# Designing a nanobody against a RAMA domain-containing protein

The target was a RAMA domain-containing protein from Alphaproteobacteria, possibly just one domain of it.

Target sequence: MEAGLIKTGATLYDSRRRHTARVRSDGTLVSRDMTGSIHQIGAHVQGAPACNGWTFWHVENRGDLVPLDRLREEIRAISHA

Starting nanobody, numbered sequentially along the chain: QVQLQESGGGLVQPGGSLRLSCAASGSLSGFIQMGWYRQDPGKGRELVALIYDDGDTSYAGSVKGRFTISRDNAKNTVYLEMSSLKPEDTAVYYCNAIFETEDGDNERFWGQGTQVTVSS

This is the structural model for those sequences.
Amino acid sequence: MEAGLIKTGATLYDSRRRHTARVRSDGTLVSRDMTGSIHQIGAHVQGAPACNGWTFWHVENRGDLVPLDRLREEIRAISHA
Amino acid sequence: QVQLQESGGGLVQPGGSLRLSCAASGSLSGFIQMGWYRQDPGKGRELVALIYDDGDTSYAGSVKGRFTISRDNAKNTVYLEMSSLKPEDTAVYYCNAIFETEDGDNERFWGQGTQVTVSS
Repeated sequence: MEAGLIKTGATLYDSRRRHTARVRSDGTLVSRDMTGSIHQIGAHVQGAPACNGWTFWHVENRGDLVPLDRLREEIRAISHA
Repeated sequence: QVQLQESGGGLVQPGGSLRLSCAASGSLSGFIQMGWYRQDPGKGRELVALIYDDGDTSYAGSVKGRFTISRDNAKNTVYLEMSSLKPEDTAVYYCNAIFETEDGDNERFWGQGTQVTVSS
């Protein structure tokens, strides 16, 4: 996951706030006893064979959930300005 | 309109190798993910492998360690390197892709399928 996108220790949610994971300093996620990429942990919490973590995981901003792909686009846009 | 064209299927002996290719063409906007599903007659499509826009990958447990997915961004093409093939890998393999449309929606596309047969 890109540098500076999410603070270490931040909590991520799915769209319904049913699943959570925490961001580690290397950009991987931890949920329960498993550590992995945003894709691996997204698949793990759902019990699914695969997950696109960029669309599955959200950061909370002032009560609103913002998917990671939207946040990444916003950060990339600022970096090019 | 996005079109997916698969190639590389065929007949191979157990333990053999094949390389599948899937080339995407047409009105390509934002790449989201591409990969492969497979289907036995009368069953649903089963995930084989996916590659995401960050270059990370997902594999079905049954193929992990034997199959490798990769992407050539310059050609909008993904490859599936299949090794140590088993009779149970026999299936029609379908390319699948998700691209962002100009309207901002994500849209899923399927290829026509390529037969892989693993038999003595």

All structures and binding outcomes here came from computer prediction, and none was measured experimentally.

## CDR2 and the target's H39

Trial 1 combined I32F, Y52F and D54N, and predicted affinity was far lower. The model could not place this variant reliably. In the starting design, binder Y52 had rested against target H39, C51 and N52 and hydrogen-bonded to the C51 backbone. Binder D54 had nestled against target H39 and W54, hydrogen-bonding to both. Removing a hydroxyl and a charge may have undone this network, although the bulkier F32 in CDR1 could also have contributed.

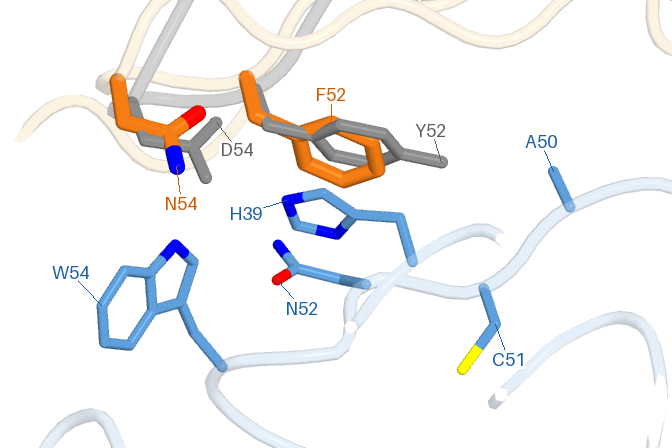
Y52F and D54N overlaid on the earlier pose near target H39, C51, N52 and W54, with old side chains gray, new ones orange and target residues blue. In every panel, a dashed line is a polar contact in that particular model; the text goes by what most predictions agree on, which may be fewer bonds.

With Y52R, D54E and D56Y, trial 2 was expected to be a much weaker binder. It too lacked a dependable pose. Binder D56 had hydrogen-bonded to target S37 and touched H39, so all three mutations replaced residues gathered around that histidine. The longer or bulkier replacements probably fitted poorly there.

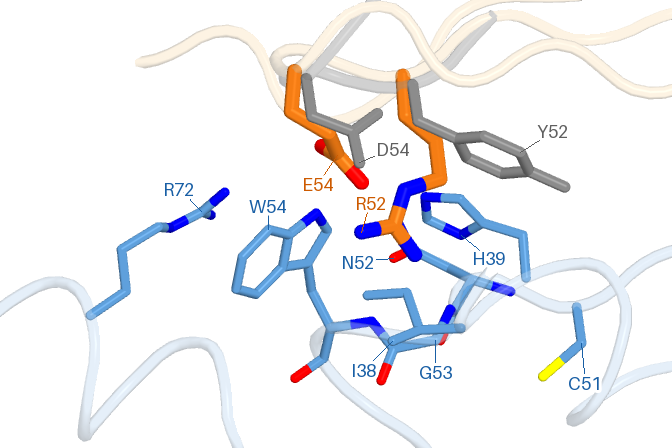
Y52R and D54E overlaid on the earlier pose near target H39, C51, N52 and W54.

## CDR3, CDR1 and the target's D69

Trial 3 introduced L50I and E100R, and the modelled interaction got stronger. Binder E100, in CDR3, had sat close to the like charge of target E73, whereas R100 formed salt bridges with both D69 and E73. Binder position 50 only grazed target A50 before and after. Turning repulsion into attraction was the likeliest explanation, though it was not tested alone. This variant became the parent sequence, the base for further mutations.

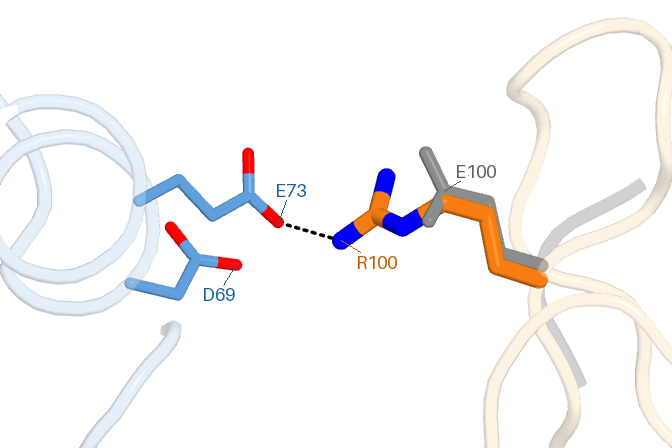
E100R with target D69 and E73.

In trial 4, I32L, F99R and D105E were together computed to be favorable. Binder I32 had brushed only target N52, while L32 also lightly reached T55, D69 and R72. Binder R100 gained contact with target T55, and positions 99 and 105 had no lasting target contact either way. A snugger fit around position 32 may have helped. All three mutations joined the parent sequence.

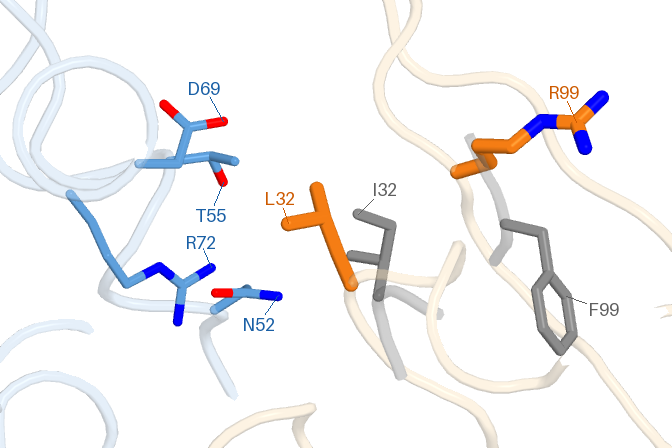
I32L and F99R, with target N52, T55, D69 and R72.

Trial 5, L32D with T101Y, was far less likely to bind, by the model. Binder D32 made a backbone hydrogen bond to target N52, but the leucine's light contacts were gone, as was the hydrogen bond from binder Q33 to N52. Position 101 stayed off the target. An acid may have been unwelcome in a spot so near target D69. The parent sequence was kept.

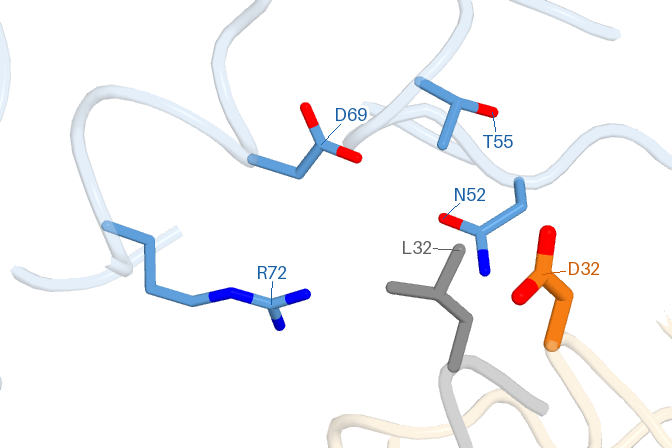
L32D with target N52, T55, D69 and R72.

T101D, E102S and G104A left predicted affinity essentially unchanged in trial 6. Binder E102 and G104 had only skimmed target R70, and none of the new residues held a contact. Binder R100 shifted from target T55 toward D69 and came near the positive R72. The faint R70 contacts seemed dispensable, but the mutations were not adopted.

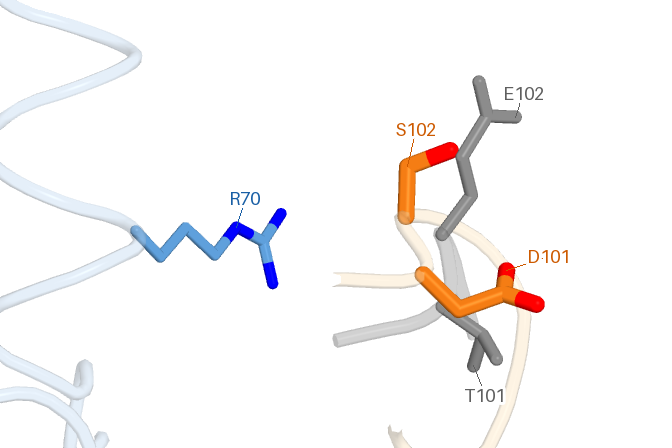
E102S and T101D, with target R70.

## CDR2 and the target's W54 and R72

Trial 7 paired Y52S with S58F, and the modelled interaction got much weaker. Binder S52 kept none of the tyrosine's contacts. The nanobody adopted a different pose, with its F58 against target V66 and R70, whereas S58 had been at the edge of A50. Losing the aromatic ring plausibly unseated the loop, and the new contacts did not appear to compensate.

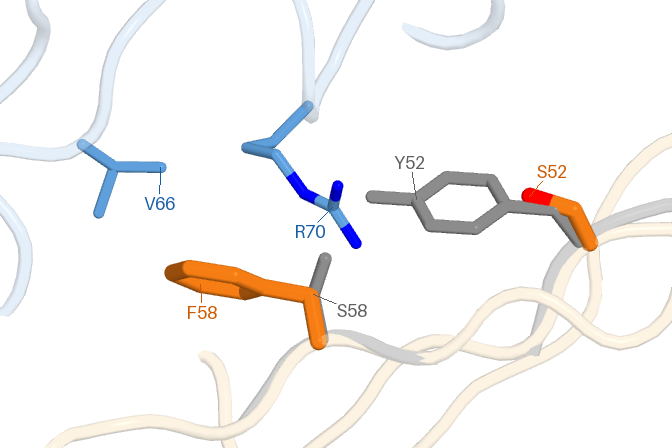
Y52S and S58F with target V66 and R70, the old binder overlaid on the new pose.

For trial 8, D53S and E102L gave a lower predicted affinity. The salt bridge from binder D53 to target R72 became a hydrogen bond from serine, and L102 no longer reached target R70. Binder L32 gained contacts with target N52 and T55, but framework L47 left target P49. Since position 102 had changed harmlessly among the mutations of trial 6, the lost charge pair was the likelier cause.

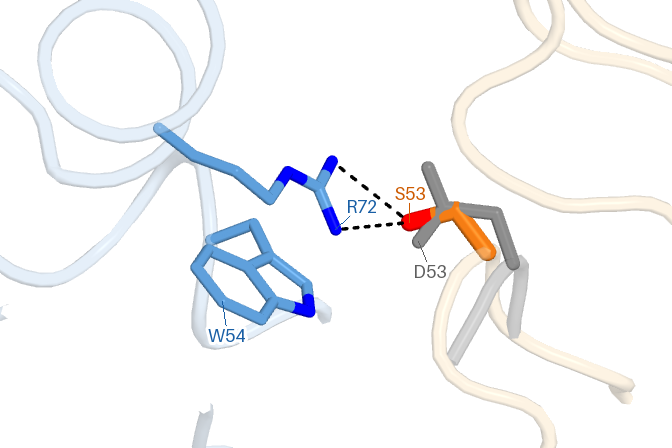
D53S with target W54 and R72.

Q33K, D54I and R100N, in trial 9, were computed to be highly unfavorable. No trustworthy complex emerged. The mutations replaced binder residues in all three loops: Q33 had bonded to target N52, D54 to H39 and W54, and R100 to D69. Isoleucine's side chain could make no hydrogen bonds and asparagine no salt bridge, but the blame could not be divided. The parent sequence remained that of trial 4.

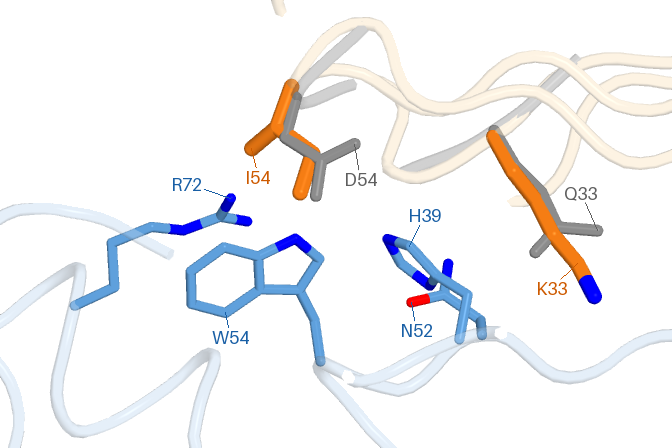
D54I and Q33K overlaid on the earlier pose near target H39, N52, W54 and R72.

## Charge at binder position 100

Trial 10 made R100E and T101R and was expected to be a weaker binder. Binder R100 had leaned on target T55 and paired with D69, whereas E100 put a negative charge beside that aspartate. Binder R101 found no stable partner, so a positive charge one position along apparently could not substitute. Binder L32 gained a backbone hydrogen bond to target N52.

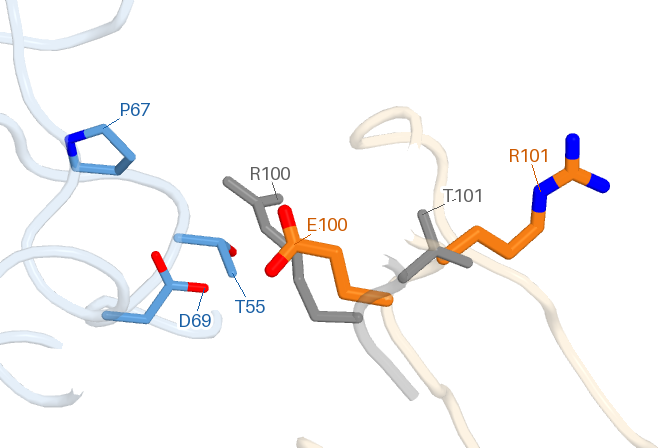
R100E and T101R, with target T55, P67 and D69.

When trial 11 combined D53L and R100Q, predicted affinity fell sharply. The model found no convincing placement. Both replacements were neutral, removing the charges that had paired binder D53 with target R72 and binder R100 with target D69. The pose may have depended on these complementary pairs.

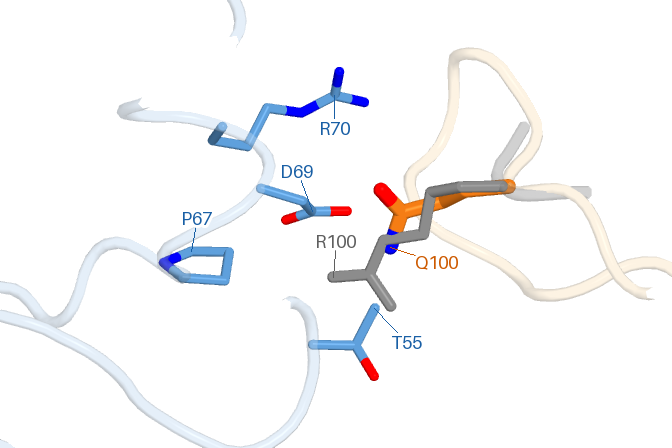
R100Q overlaid on the earlier pose near target T55, P67, D69 and R70.

R100E with R108Q made trial 12 less likely to bind, by the model. Binder E100 again faced target D69, and position 108 had no persistent contact as either residue. Two similar declines with different accompanying mutations pointed to the charge reversal as the shared cause. The parent sequence stayed as it was.

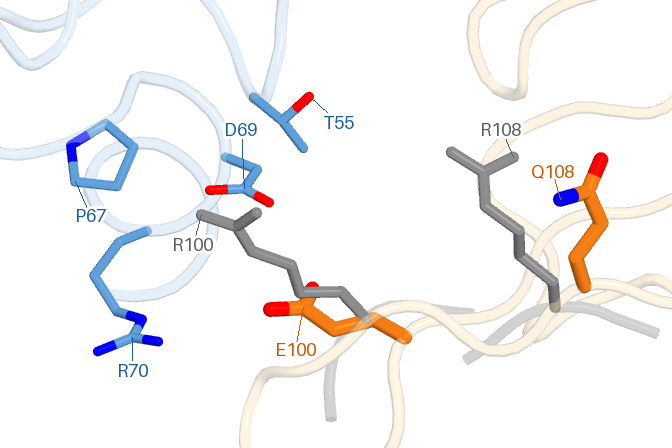
R100E and R108Q, with target T55, P67, D69 and R70.

## Binder position 52 and the target's C51 loop

Trial 13 tested Y52R and D54L, and the modelled interaction became far weaker. The variant could not be positioned with confidence. Arginine lacked the aromatic ring that had lain against target H39, C51 and N52, and leucine could not reproduce the aspartate's hydrogen bonds to target H39 and W54. Either loss might have been enough.

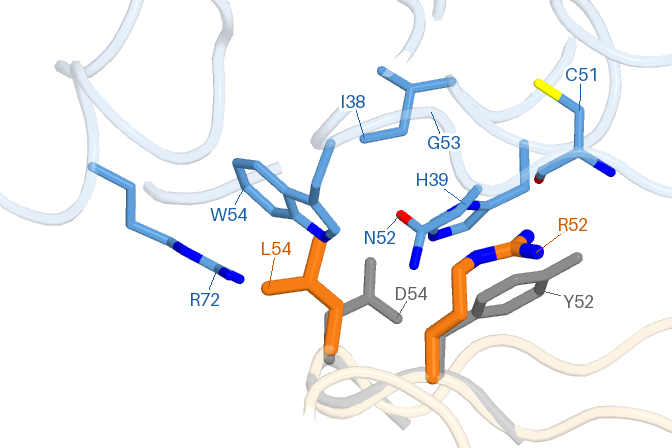
Y52R and D54L overlaid on the earlier pose near target H39, C51, N52 and W54.

L32M, Y52P and R100N in trial 14 were computed to be strongly unfavorable. Again the pose was unresolved. Methionine was a fairly conservative replacement for binder L32, but proline removed the tyrosine's ring and could have distorted CDR2, while N100 lacked the charge to pair with target D69. These mutations were also discarded.

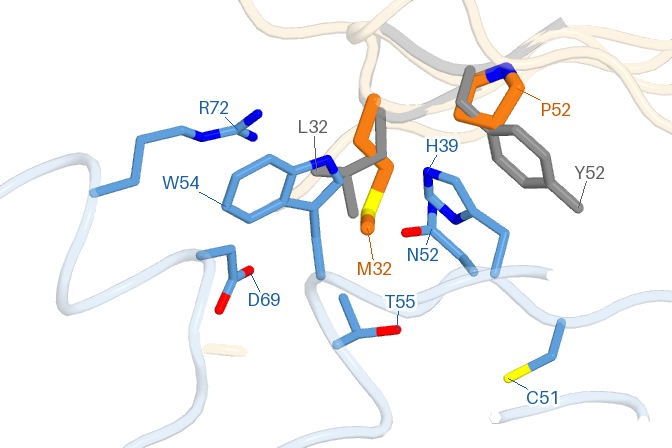
Y52P and L32M overlaid on the earlier pose near target H39, C51, N52, T55 and D69.

## The CDR loops and the target's charged residues

Trial 15 brought together F31I, T101D and G104A, and predicted affinity was higher. None of the new residues made a sustained target contact. Binder R100, however, left target T55 and settled against E73, bridging to it as well as D69 despite the nearby positive R72 and R76.

The effect may therefore have been indirect, through loop shape. Trial 6 had included T101D and G104A without a gain, which suggested that adding F31I or retaining E102 mattered, but the contacts did not settle which. This variant became the parent sequence.

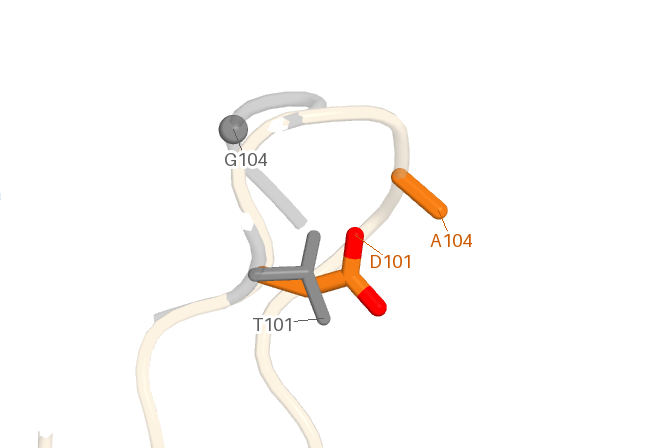
G104A and T101D, the old binder overlaid on the new pose, with no target residue close enough to draw.

With D53L and R100K, trial 16 was expected to be a far weaker binder. Binder L53 lay against target W54 and R72 but could form no salt bridge. Binder K100 kept the bridge to target D69, lost E73 and approached the positive R70. Binder L32 gained contact with target T55, while D54 lost its hold on H39. Nonpolar contact seemed a poor replacement for the charge pair at 53, and lysine may have spanned two acids less readily than arginine.

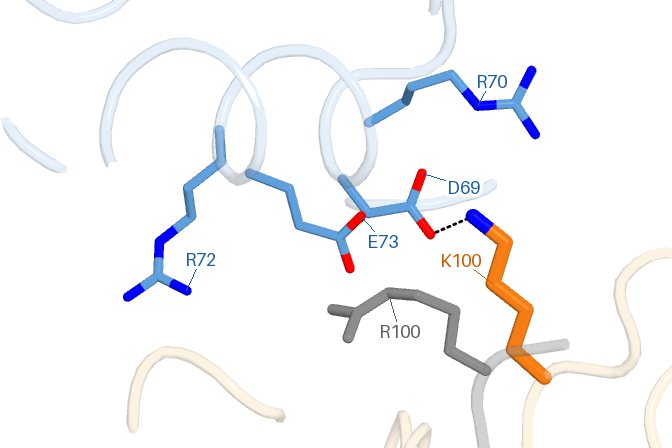
R100K with target D69, R70, R72 and E73.

In trial 17, Y52W, D54E and D56E lowered predicted affinity greatly. No reliable pose was found. Each mutation preserved the aromatic or acidic character of a binder residue around target H39 but enlarged it, suggesting that size and reach mattered as well as chemical class. The parent sequence was retained.

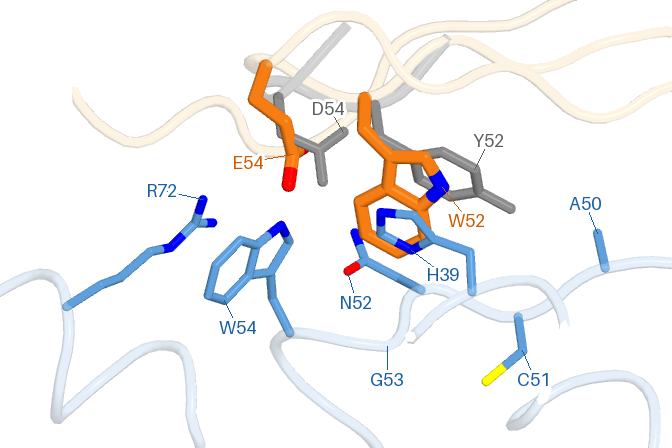
Y52W and D54E overlaid on the earlier pose near target H39, C51, N52 and W54.

## What the target wants from a binder

The best design was that of trial 15, carrying F31I, I32L, L50I, F99R, E100R, T101D, G104A and D105E. Its interface was modelled with confidence, and its predicted affinity was far higher than that of the starting design.

Final sequence: QVQLQESGGGLVQPGGSLRLSCAASGSLSGILQMGWYRQDPGKGRELVAIIYDDGDTSYAGSVKGRFTISRDNAKNTVYLEMSSLKPEDTAVYYCNAIRRDEDAENERFWGQGTQVTVSS

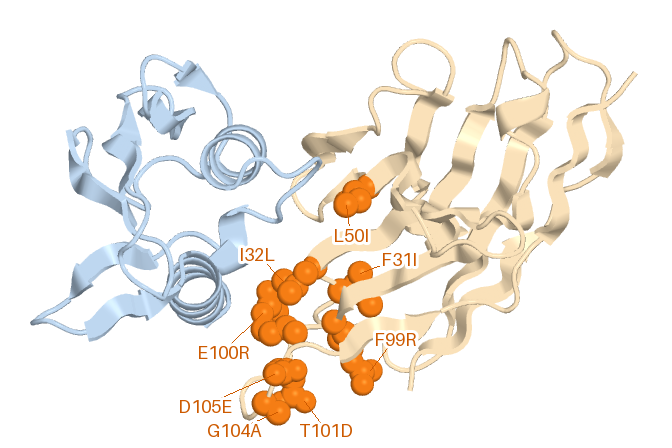
The final complex, with the target pale blue, the binder pale orange and side chains that differ from the start as orange spheres.

The predictions favored keeping the binder's CDR2 core: tyrosine at 52 against target H39, C51 and N52, and short acids at 54 and 56 to hydrogen-bond with H39, W54 and S37. Every variant that altered this core was computed to be far weaker, although none changed just one residue. Binder Q33 and L47 supported it through contacts with target N52 and P49, and leucine appeared to suit position 32.

The predictions also favored two complementary charges on the binder: aspartate at 53 for target R72, and arginine at 100 for target D69 and E73. They argued against acids at 100 or 32, neutral residues in place of either charge, and larger or smaller side chains in the CDR2 core.